# Shaping an antibody interface against a YabP/YqfC sporulation protein

Target, a YabP/YqfC family protein from Brevibacillus: MSNKHELIMVNRNKVQVSGVKDIVSLDDTSITLETTNGFLEVSGEKLKVTNLNLETGEVSIIGEVVEIKYLT

Starting antibody Fv: VH: QVQLQQWGAGLLKPSETLSLTCAVYGGSFSGNYWSWIRQPPGKGLEWIGEINDIRIKYYNPSLKSRVTISVDTSKNQFSLKLSSVTAADTAVYYCARVDVDPLIMTLDNWGQGTLVTVSS VL: DVVMTQSPLSLPVTPGEPASISCRSSQSVLSSGGKSYLDWYLQKPGQSPQLLIYLASNRFSGVPDRFSGSGSGTDFTLKISRVEAEDVGVYYCMQDKALPDTFGQGTKVEIK

The predicted pose of the binder on its target:
Amino acid sequence: MSNKHELIMVNRNKVQVSGVKDIVSLDDTSITLETTNGFLEVSGEKLKVTNLNLETGEVSIIGEVVEIKYLT
Amino acid sequence: QVQLQQWGAGLLKPSETLSLTCAVYGGSFSGNYWSWIRQPPGKGLEWIGEINDIRIKYYNPSLKSRVTISVDTSKNQFSLKLSSVTAADTAVYYCARVDVDPLIMTLDNWGQGTLVTVSS
Amino acid sequence: DVVMTQSPLSLPVTPGEPASISCRSSQSVLSSGGKSYLDWYLQKPGQSPQLLIYLASNRFSGVPDRFSGSGSGTDFTLKISRVEAEDVGVYYCMQDKALPDTFGQGTKVEIK
């Protein structure tokens, strides 16, 4: 996996994240990902993970996104 | 359109493990969530939990200690196990699809139901 | 858990009459994006539940336009403008904003 980290959000209801090393925590209002560029928190409502491949470092999230924040 | 067909043992003794399977036909298994819901005779509905094809799971906290939901992607099937059953677990059990459309995301297709009776 | 309370619990109707069912939630099911995560299901006698209304007011595919949903936040209503014999059964509201998903206790609609 390269050090490249990308984040693509469509209509505040779909987020695609690359460069993901791990899902640190997951619930319907907050998902925290460890990425090659720091810890990323996606906050919102009715959040669901729809794609997860840690070999390629990709995660997809759907729901209502309210905030995207790097914690570190 | 998507059809769900379910099966499993209908009569259990206390302390046994309930085990049901739901097969998905006529639509995409991947990209959706798959739920279990139960209905005690003559009563309302209780959501048990859900799983998707990459094994992300959500459980009702009231049942979490006894519930396991699993998926077999090669067969387009998902299953429910509920351990340590009692008479209170007697119910019709339904499988259902959660349509993962950001605008819908609700139980839009249901299996036929399986009555599970736990003897007293 | 969000508690969903339906009223009435039993609703005898004459065919051709309107019917109205109330659903109230113990917490708001309105999201920050302005969506009310409140759905309505019908369980006909001997059948599995079927989706009627999602997001408070949207009719699911194939649902007749005599069914309409309204409300926001905590107070919701399902209306049937002219009840038909095939509409008998138990109607449930459900919220799926907050886990766990929770259902109302049901409203039995029957022909009197």
């Amino acid at each position: 996996m390269s050090n490249k980290h990308e984040l693509i959000m469509v209509n505040r209801n779909k987020v695609q994240v690359s460069g993901v090393k791990d899902i640190v925590s997951l619930d319907d209002t907050s998902i925290t990902l460890e990425t090659t560029n720091g810890f990323l928190e996606v906050s919102g409502e009715k959040l669901k993970v729809t794609n997860l491949n840690l070999e390629t470092g990709e995660v997809s999230i759907i729901g209502e996104v309210v905030e995207i924040k790097y914690l570190t | 359109q998507v059809q769900l067909q379910q099966w499993g043992a209908g009569l259990l003794k206390p302390s046994e493990t309930l085990s049901l399977t739901c097969a998905v036909y006529g639509g995409s298994f991947s990209g959706n969530y798959w739920s279990w819901i139960r209905q005690p005779p003559g009563k309302g509905l209780e959501w048990i939990g859900e799983i998707n094809d990459i094994r992300i799971k959500y459980y009702n906290p009231s049942l979490k200690s006894r519930v396991t939901i699993s998926v077999d992607t090669s067969k387009n099937q998902f299953s429910l196990k509920l351990s340590s059953v009692t008479a209170a677990d007697t119910a019709v059990y339904y499988c259902a699809r959660v349509d993962v459309d950001p605008l819908i995301m609700t139980l839009d297709n249901w299996g036929q139901g399986t009555l599970v009776t736990v003897s007293s | 858990d969000v508690v969903m309370t339906q009223s009435p619990l039993s609703l005898p109707v004459t065919p051709g009459e309107p019917a109205s069912i109330s659903c109230r939630s113990s917490q708001s099911v309105l999201s920050s994006g302005g969506k009310s995560y409140l759905d309505w299901y019908l369980q006909k006698p001997g059948q599995s539940p079927q989706l009627l209304i999602y997001l408070a007011s949207n009719r699911f595919s194939g649902v007749p336009d005599r069914f309409s949903g309204s409300g926001s936040g905590t107070d919701f209503t399902l209306k049937i403008s002219r009840v038909e014999a095939e509409d008998v059964g138990v109607y449930y509201c459900m919220q799926d904003k907050a886990l766990p998903d929770t259902f109302g206790q049901g409203t039995k609609v029957e022909i009197k």

Numbering is sequential along each chain. Binder residues are marked heavy or light; all others are the target's. Every structure and binding outcome here is computed rather than measured.

The site centres on the target strand from Lys48 to Leu52. Heavy Tyr33 and heavy Asn52 hydrogen-bond to the Val49 backbone, heavy Glu50 pairs with Lys48, and heavy Met105 lies against Lys46, Lys48 and Ile62. The light chain meets a charged patch formed by Glu45, Lys46 and Glu64.

Each mutant is compared with its parent, the best design so far.

## The strand and the charged patch

When you put heavy Ile54→Ser / light Ser31→Thr into the binder, predicted affinity rises. Heavy Ser54 gives up packing against Asn51 but hydrogen-bonds to the Leu52 backbone, as a small hydroxyl can at an exposed strand edge. Light Thr31 keeps the Glu64 bond and adds contact with Glu45. Either could explain the gain, and this mutant becomes the parent.

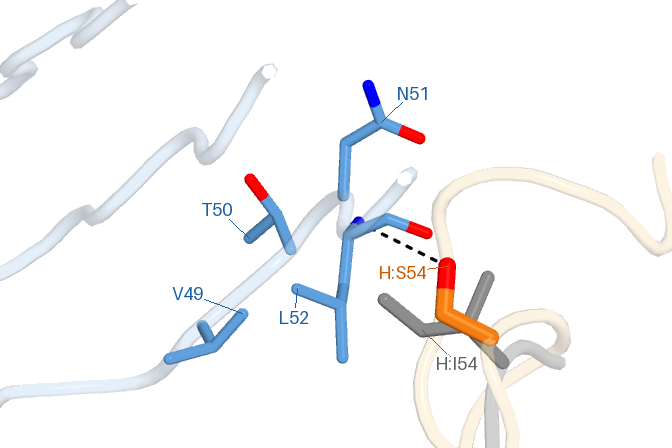
Heavy Ile54→Ser beside target Asn51 and Leu52, with the old side chain gray, the new one orange and target residues blue. These views use one predicted model apiece and draw its polar contacts as dashes; the discussion ignores those that don't recur across predictions.

In silico, the affinity of heavy Met105→Trp / light Tyr37→Glu / light Asp96→Gln / light Leu99→His declines relative to the parent. The salt bridge to Lys46 moves from light position 96 to light Glu37. That acid also sits near Glu64, probably exchanging a hydrogen bond for repulsion.

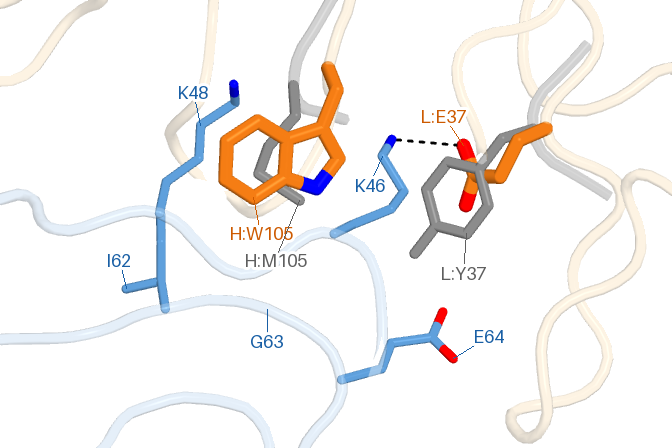
Heavy Met105→Trp / light Tyr37→Glu with target Lys46, Lys48, Ile62 and Glu64.

Following heavy Tyr33→Trp / heavy Ser54→Gly / light Ala98→Trp, the modelled complex is less stable. Heavy Trp33 rests on Thr50 instead of bonding to Val49, heavy Gly54 lets go of Leu52, and light Trp98 only grazes Asp28. A looser hold on the strand backbone is the likely cost.

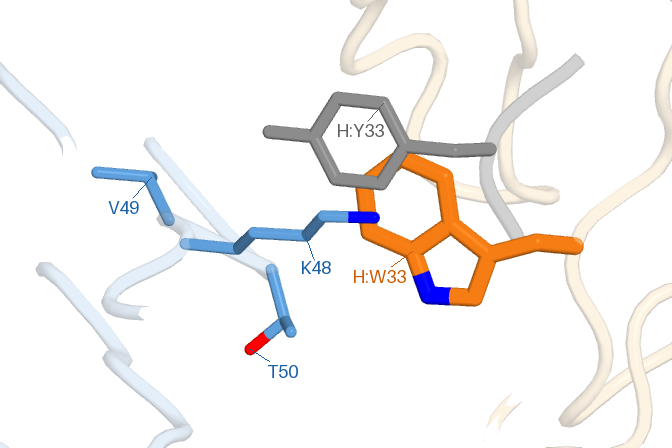
Heavy Tyr33→Trp with target Lys48, Val49 and Thr50.

Should heavy Asn52→Met / light Ser32→Ile / light Leu99→Glu be made, recognition is predicted to deteriorate sharply. No reliable binding geometry emerges, so we can only reason from the parent: side chains that bond to Val49 and Glu45 become hydrophobic, and an acid replaces the leucine beside Asp28.

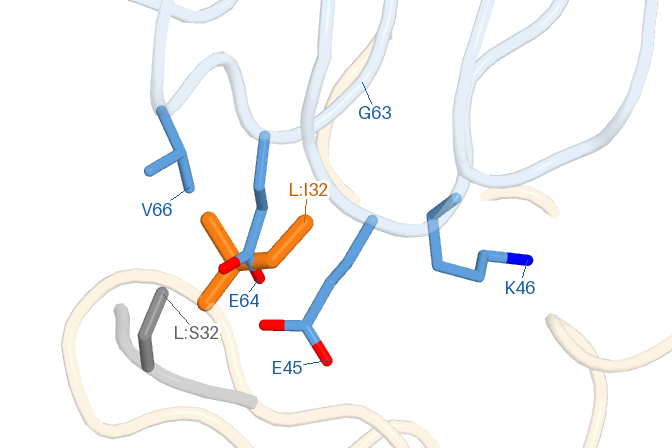
Light Ser32→Ile, laid onto the parent's pose, near target Glu45, Glu64 and Val66.

When you introduce heavy Tyr33→Met / heavy Ser54→Val / light Lys35→Thr / light Lys97→Asp, predicted affinity falls steeply. This mutant cannot be placed with confidence either. It lacks the hydroxyls that bond to Val49 and Leu52, and reverses the charge of light Lys97, the salt-bridge partner of Glu45. Any of these could contribute.

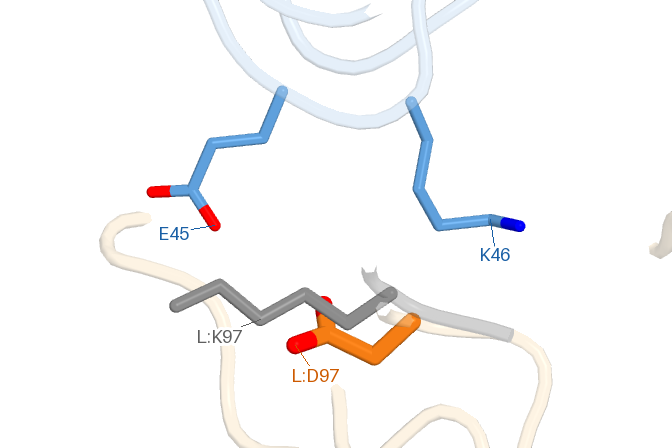
Light Lys97→Asp near target Glu45 and Lys46.

The computed affinity of heavy Ile56→Phe / light Tyr37→Trp drops below the parent's. Heavy Phe56 reaches beyond Val49 to Ile23, Leu26 and Leu52, and light Trp37 keeps the tyrosine's contacts. However, heavy Ser54 loses its backbone bond to Leu52, and the added packing may not repay that loss.

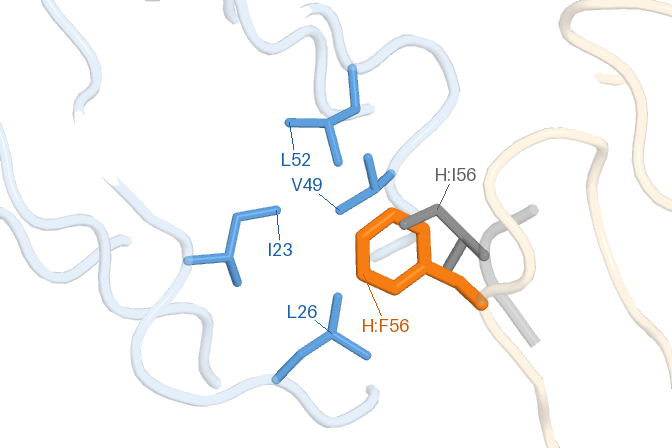
Heavy Ile56→Phe among target Ile23, Leu26, Val49 and Leu52.

## Light CDR1 and the heavy-chain contacts

Following heavy Tyr58→Val / heavy Val100→Thr / light Ser32→Arg, the predicted complex is more stable. Light Arg32 turns a hydrogen bond with Glu45 into a salt bridge and is long enough to lie against Val66, making it the likeliest contributor. Heavy Val58 sheds only marginal contacts, while heavy Thr100 still touches Thr50 and Ile62. All three substitutions are carried forward.

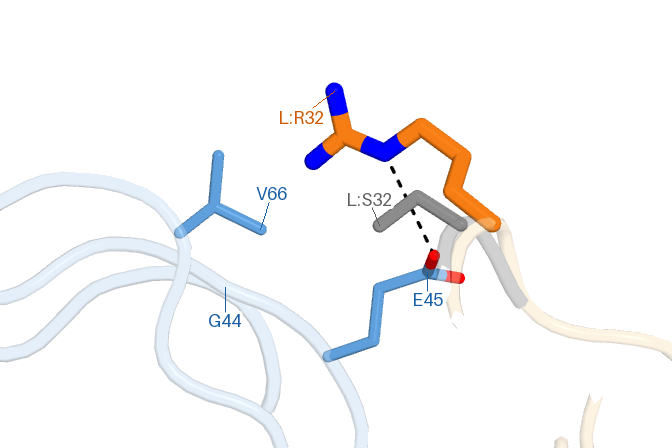
Light Ser32→Arg with target Gly44, Glu45 and Val66.

Should heavy Tyr33→Trp / heavy Leu103→Trp / light Arg32→Lys / light Tyr37→Trp be made, recognition is expected to deteriorate greatly. Heavy Trp103 gains contacts around Asn13 and Ile62, and the other tryptophans retain their predecessors' hydrogen bonds. Yet light Lys32 loses Val66, and Glu45 loses its salt bridges to light positions 32 and 97, which may outweigh the gains.

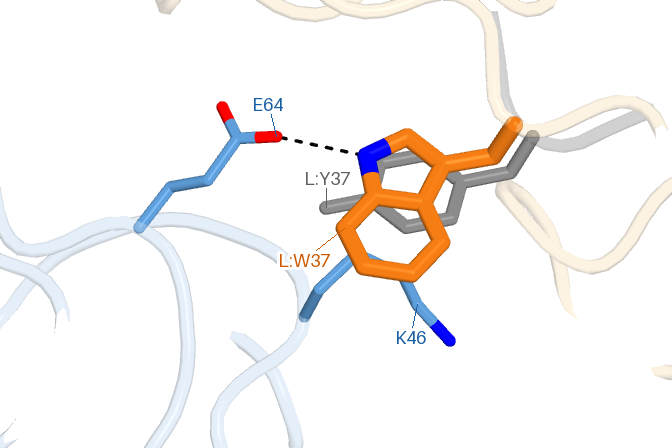
Light Tyr37→Trp with target Lys46 and Glu64.

When you put heavy Tyr33→Asn / light Arg32→Leu into the binder, predicted affinity falls sharply. The binding geometry is uncertain. Presumably asparagine is too short to replace the tyrosine at Lys48 and Val49, and leucine has no charge to offer Glu45.

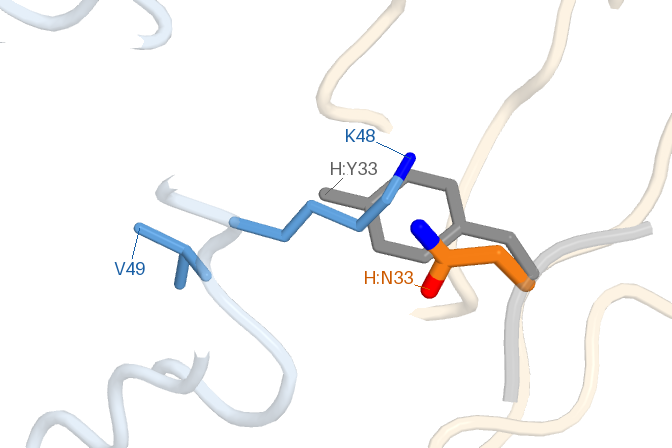
Heavy Tyr33→Asn near target Lys48 and Val49.

In silico, heavy Tyr33→Phe / heavy Ser54→Arg / light Thr31→Tyr / light Tyr37→His has far lower affinity than the parent. There is no trustworthy complex to inspect. Each replaced side chain donates a hydrogen bond in the parent, to Val49, Leu52 or Glu64, so both chains probably lose anchors together.

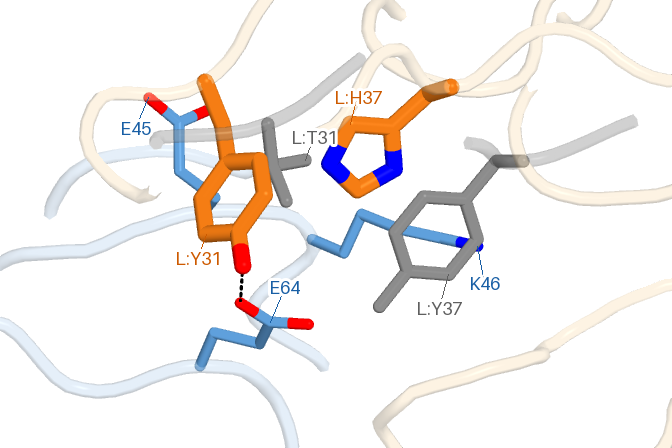
Light Thr31→Tyr / light Tyr37→His near target Glu45, Lys46 and Glu64.

## Around target Lys48 and Glu64

Following light Gly33→Glu / light Asp101→Tyr, the modelled complex is about equally stable. Light Tyr101 hydrogen-bonds to Lys48, where the aspartate has no lasting contact. Light Glu33 pairs with Arg12, but loses the backbone bond to Glu64 and brings a like charge close to it. These effects may cancel, and the parent stays.

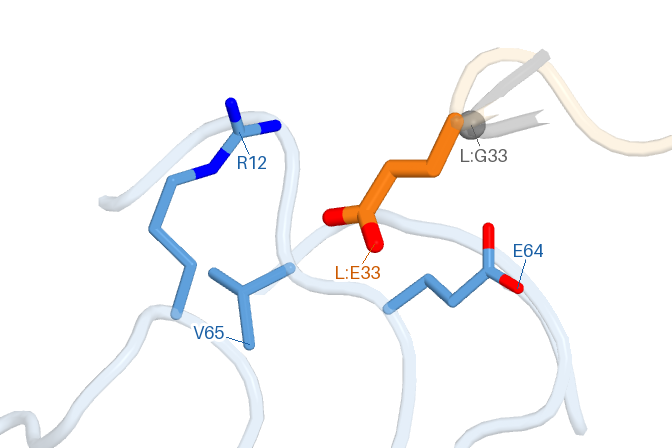
Light Gly33→Glu with target Arg12, Glu64 and Val65.

Should heavy Val98→Thr / light Thr31→Ser / light Lys97→Leu / light Asp101→Tyr be made, recognition is predicted to improve. Light Tyr101 again bonds to Lys48, now with light Gly33 intact, and heavy Thr98 brushes the same lysine. Light Ser31 keeps the Glu64 bond, while light Leu97 gives up the Glu45 salt bridge. Better engagement of Lys48 is a plausible cause, though it is not isolated. This is the new parent.

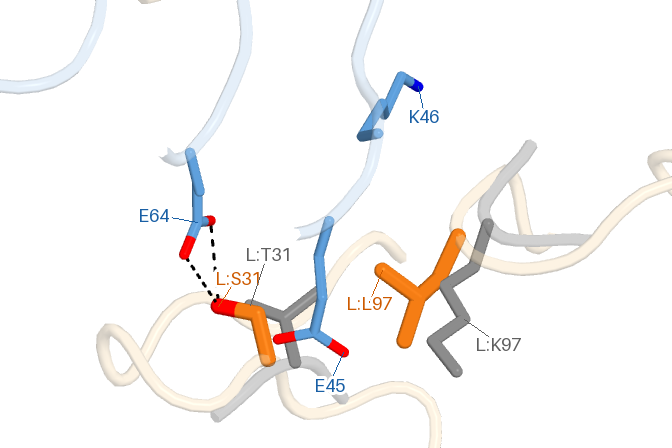
Light Thr31→Ser / light Lys97→Leu with target Glu45, Lys46 and Glu64.

When you introduce heavy Tyr33→Phe / heavy Glu50→Tyr, predicted affinity plunges. Heavy Phe33 still lies against Lys48 but has no hydroxyl for the Val49 backbone. Heavy Tyr50 replaces the Lys48 salt bridge with a hydrogen bond and packing. Aromatic contact seems a poor replacement for these polar interactions.

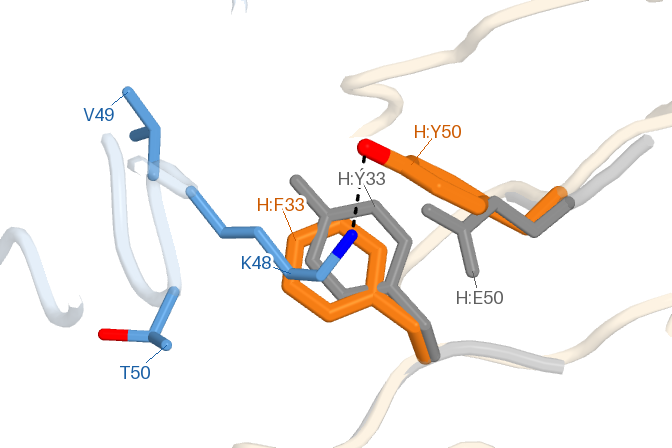
Heavy Tyr33→Phe / heavy Glu50→Tyr with target Lys48, Val49 and Thr50.

## Heavy CDR2 and the light-chain loops

The computed affinity of heavy Asp53→Glu / heavy Thr100→Met / light Ser31→His declines steeply. Heavy Glu53 finds no stable partner, and heavy Met100 leaves Thr50 for Lys48. Glu64 gains a salt bridge with light Lys35 but loses its hydrogen bonds to light positions 31 and 33, suggesting that histidine disturbs the loop's fit.

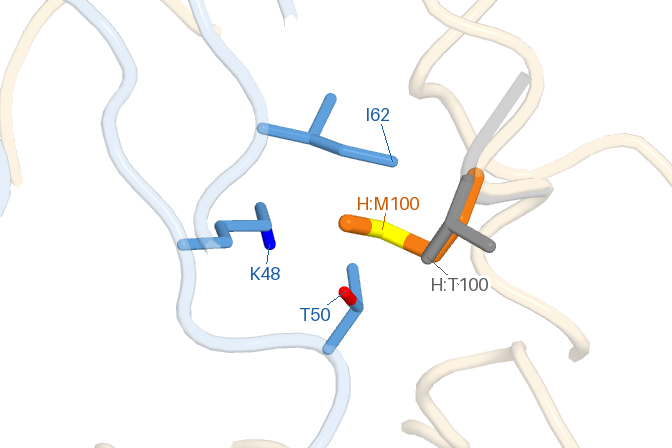
Heavy Thr100→Met with target Lys48, Thr50 and Ile62.

Following heavy Asp53→Gln / light Ala98→Arg, the predicted complex is more stable. Where aspartate only skims Thr50, heavy Gln53 hydrogen-bonds to its backbone and to Asn51. An amide can donate hydrogen bonds, which may explain why it engages where neither aspartate nor glutamate does. Light Arg98 hardly reaches Asp28. Both substitutions are kept.

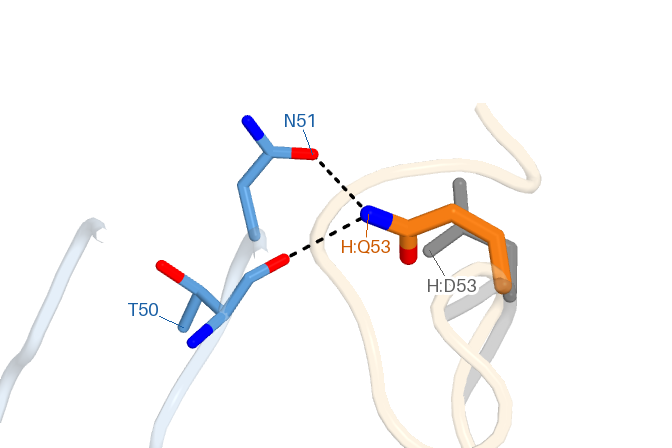
Heavy Asp53→Gln with target Thr50 and Asn51.

Should light Ser31→Asn / light Asp96→Glu be made, recognition is expected to deteriorate. Light Glu96 preserves the bonds to Lys46, so suspicion falls on light Asn31, which rests against Glu45 instead of bonding to Glu64. Light Gly33 also loses its bond to Glu64.

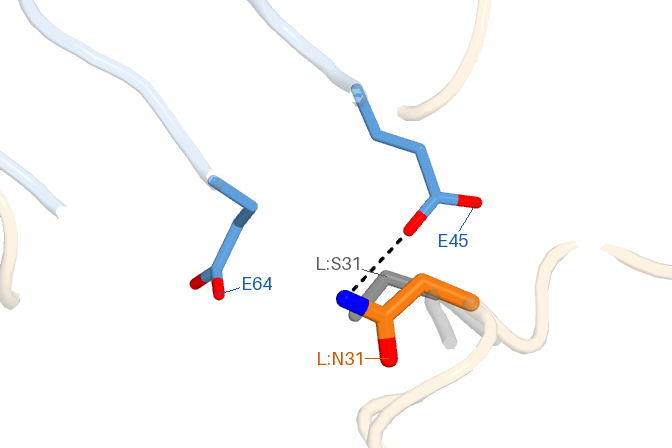
Light Ser31→Asn with target Glu45 and Glu64.

When you put light Tyr37→Ala / light Leu97→Glu / light Arg98→Gln / light Leu99→Tyr into the binder, predicted affinity falls greatly. Light Ala37 cannot reach Glu64, light Glu97 places negative charge beside Glu45, and Lys46 loses its bonds to the backbones of heavy Met105 and light Asp96. A new bond from light Tyr99 to Lys48 apparently cannot compensate.

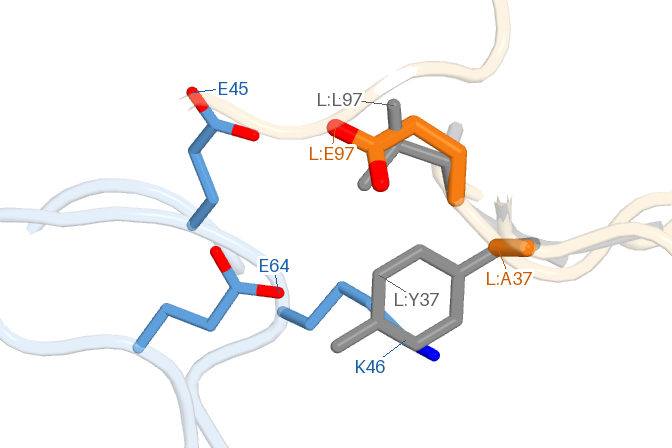
Light Tyr37→Ala / light Leu97→Glu with target Glu45, Lys46 and Glu64.

## The whole interface

The best design is the heavy Asp53→Gln / light Ala98→Arg mutant: VH: QVQLQQWGAGLLKPSETLSLTCAVYGGSFSGNYWSWIRQPPGKGLEWIGEINQSRIKVYNPSLKSRVTISVDTSKNQFSLKLSSVTAADTAVYYCARTDTDPLIMTLDNWGQGTLVTVSS VL: DVVMTQSPLSLPVTPGEPASISCRSSQSVLSRGGKSYLDWYLQKPGQSPQLLIYLASNRFSGVPDRFSGSGSGTDFTLKISRVEAEDVGVYYCMQDLRLPYTFGQGTKVEIK

It is predicted to bind far better than the start. Its accumulated changes are Gln53, Ser54, Val58, Thr98 and Thr100 in the heavy chain, and Arg32, Leu97, Arg98 and Tyr101 in the light chain.

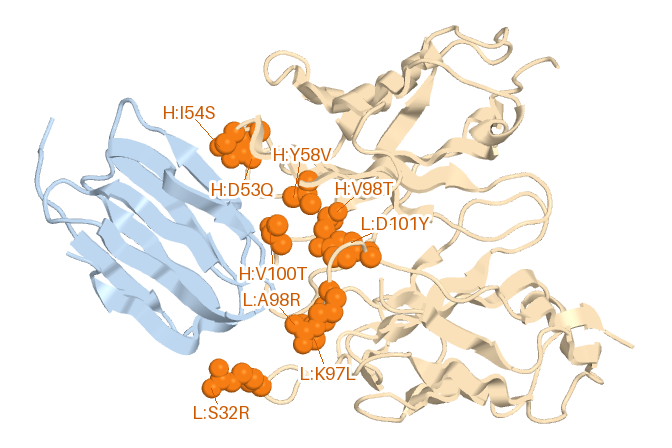
The final complex, target pale blue and binder pale orange, with side chains that differ from the start as orange spheres.

Because substitutions always come in groups, preferences at single positions are inferences. Along the target strand, the predictions favor side chains that donate hydrogen bonds to the backbone: heavy Tyr33, heavy Asn52, heavy Gln53 and heavy Ser54. They favor acids facing the lysines, heavy Glu50 for Lys48 and light Asp96 for Lys46, supported by the hydroxyl of light Tyr101 and the packing of heavy Met105.

At the target's glutamates, they favor light Arg32 beside Glu45 and Val66, and light Tyr37 plus a small hydroxyl at light position 31 for Glu64. They disfavor replacing heavy Tyr33 or light Tyr37, and adding bulk at the expense of hydrogen bonds or salt bridges. New acids beside Glu45 or Glu64 appear only in mutants that are predicted to break even at best.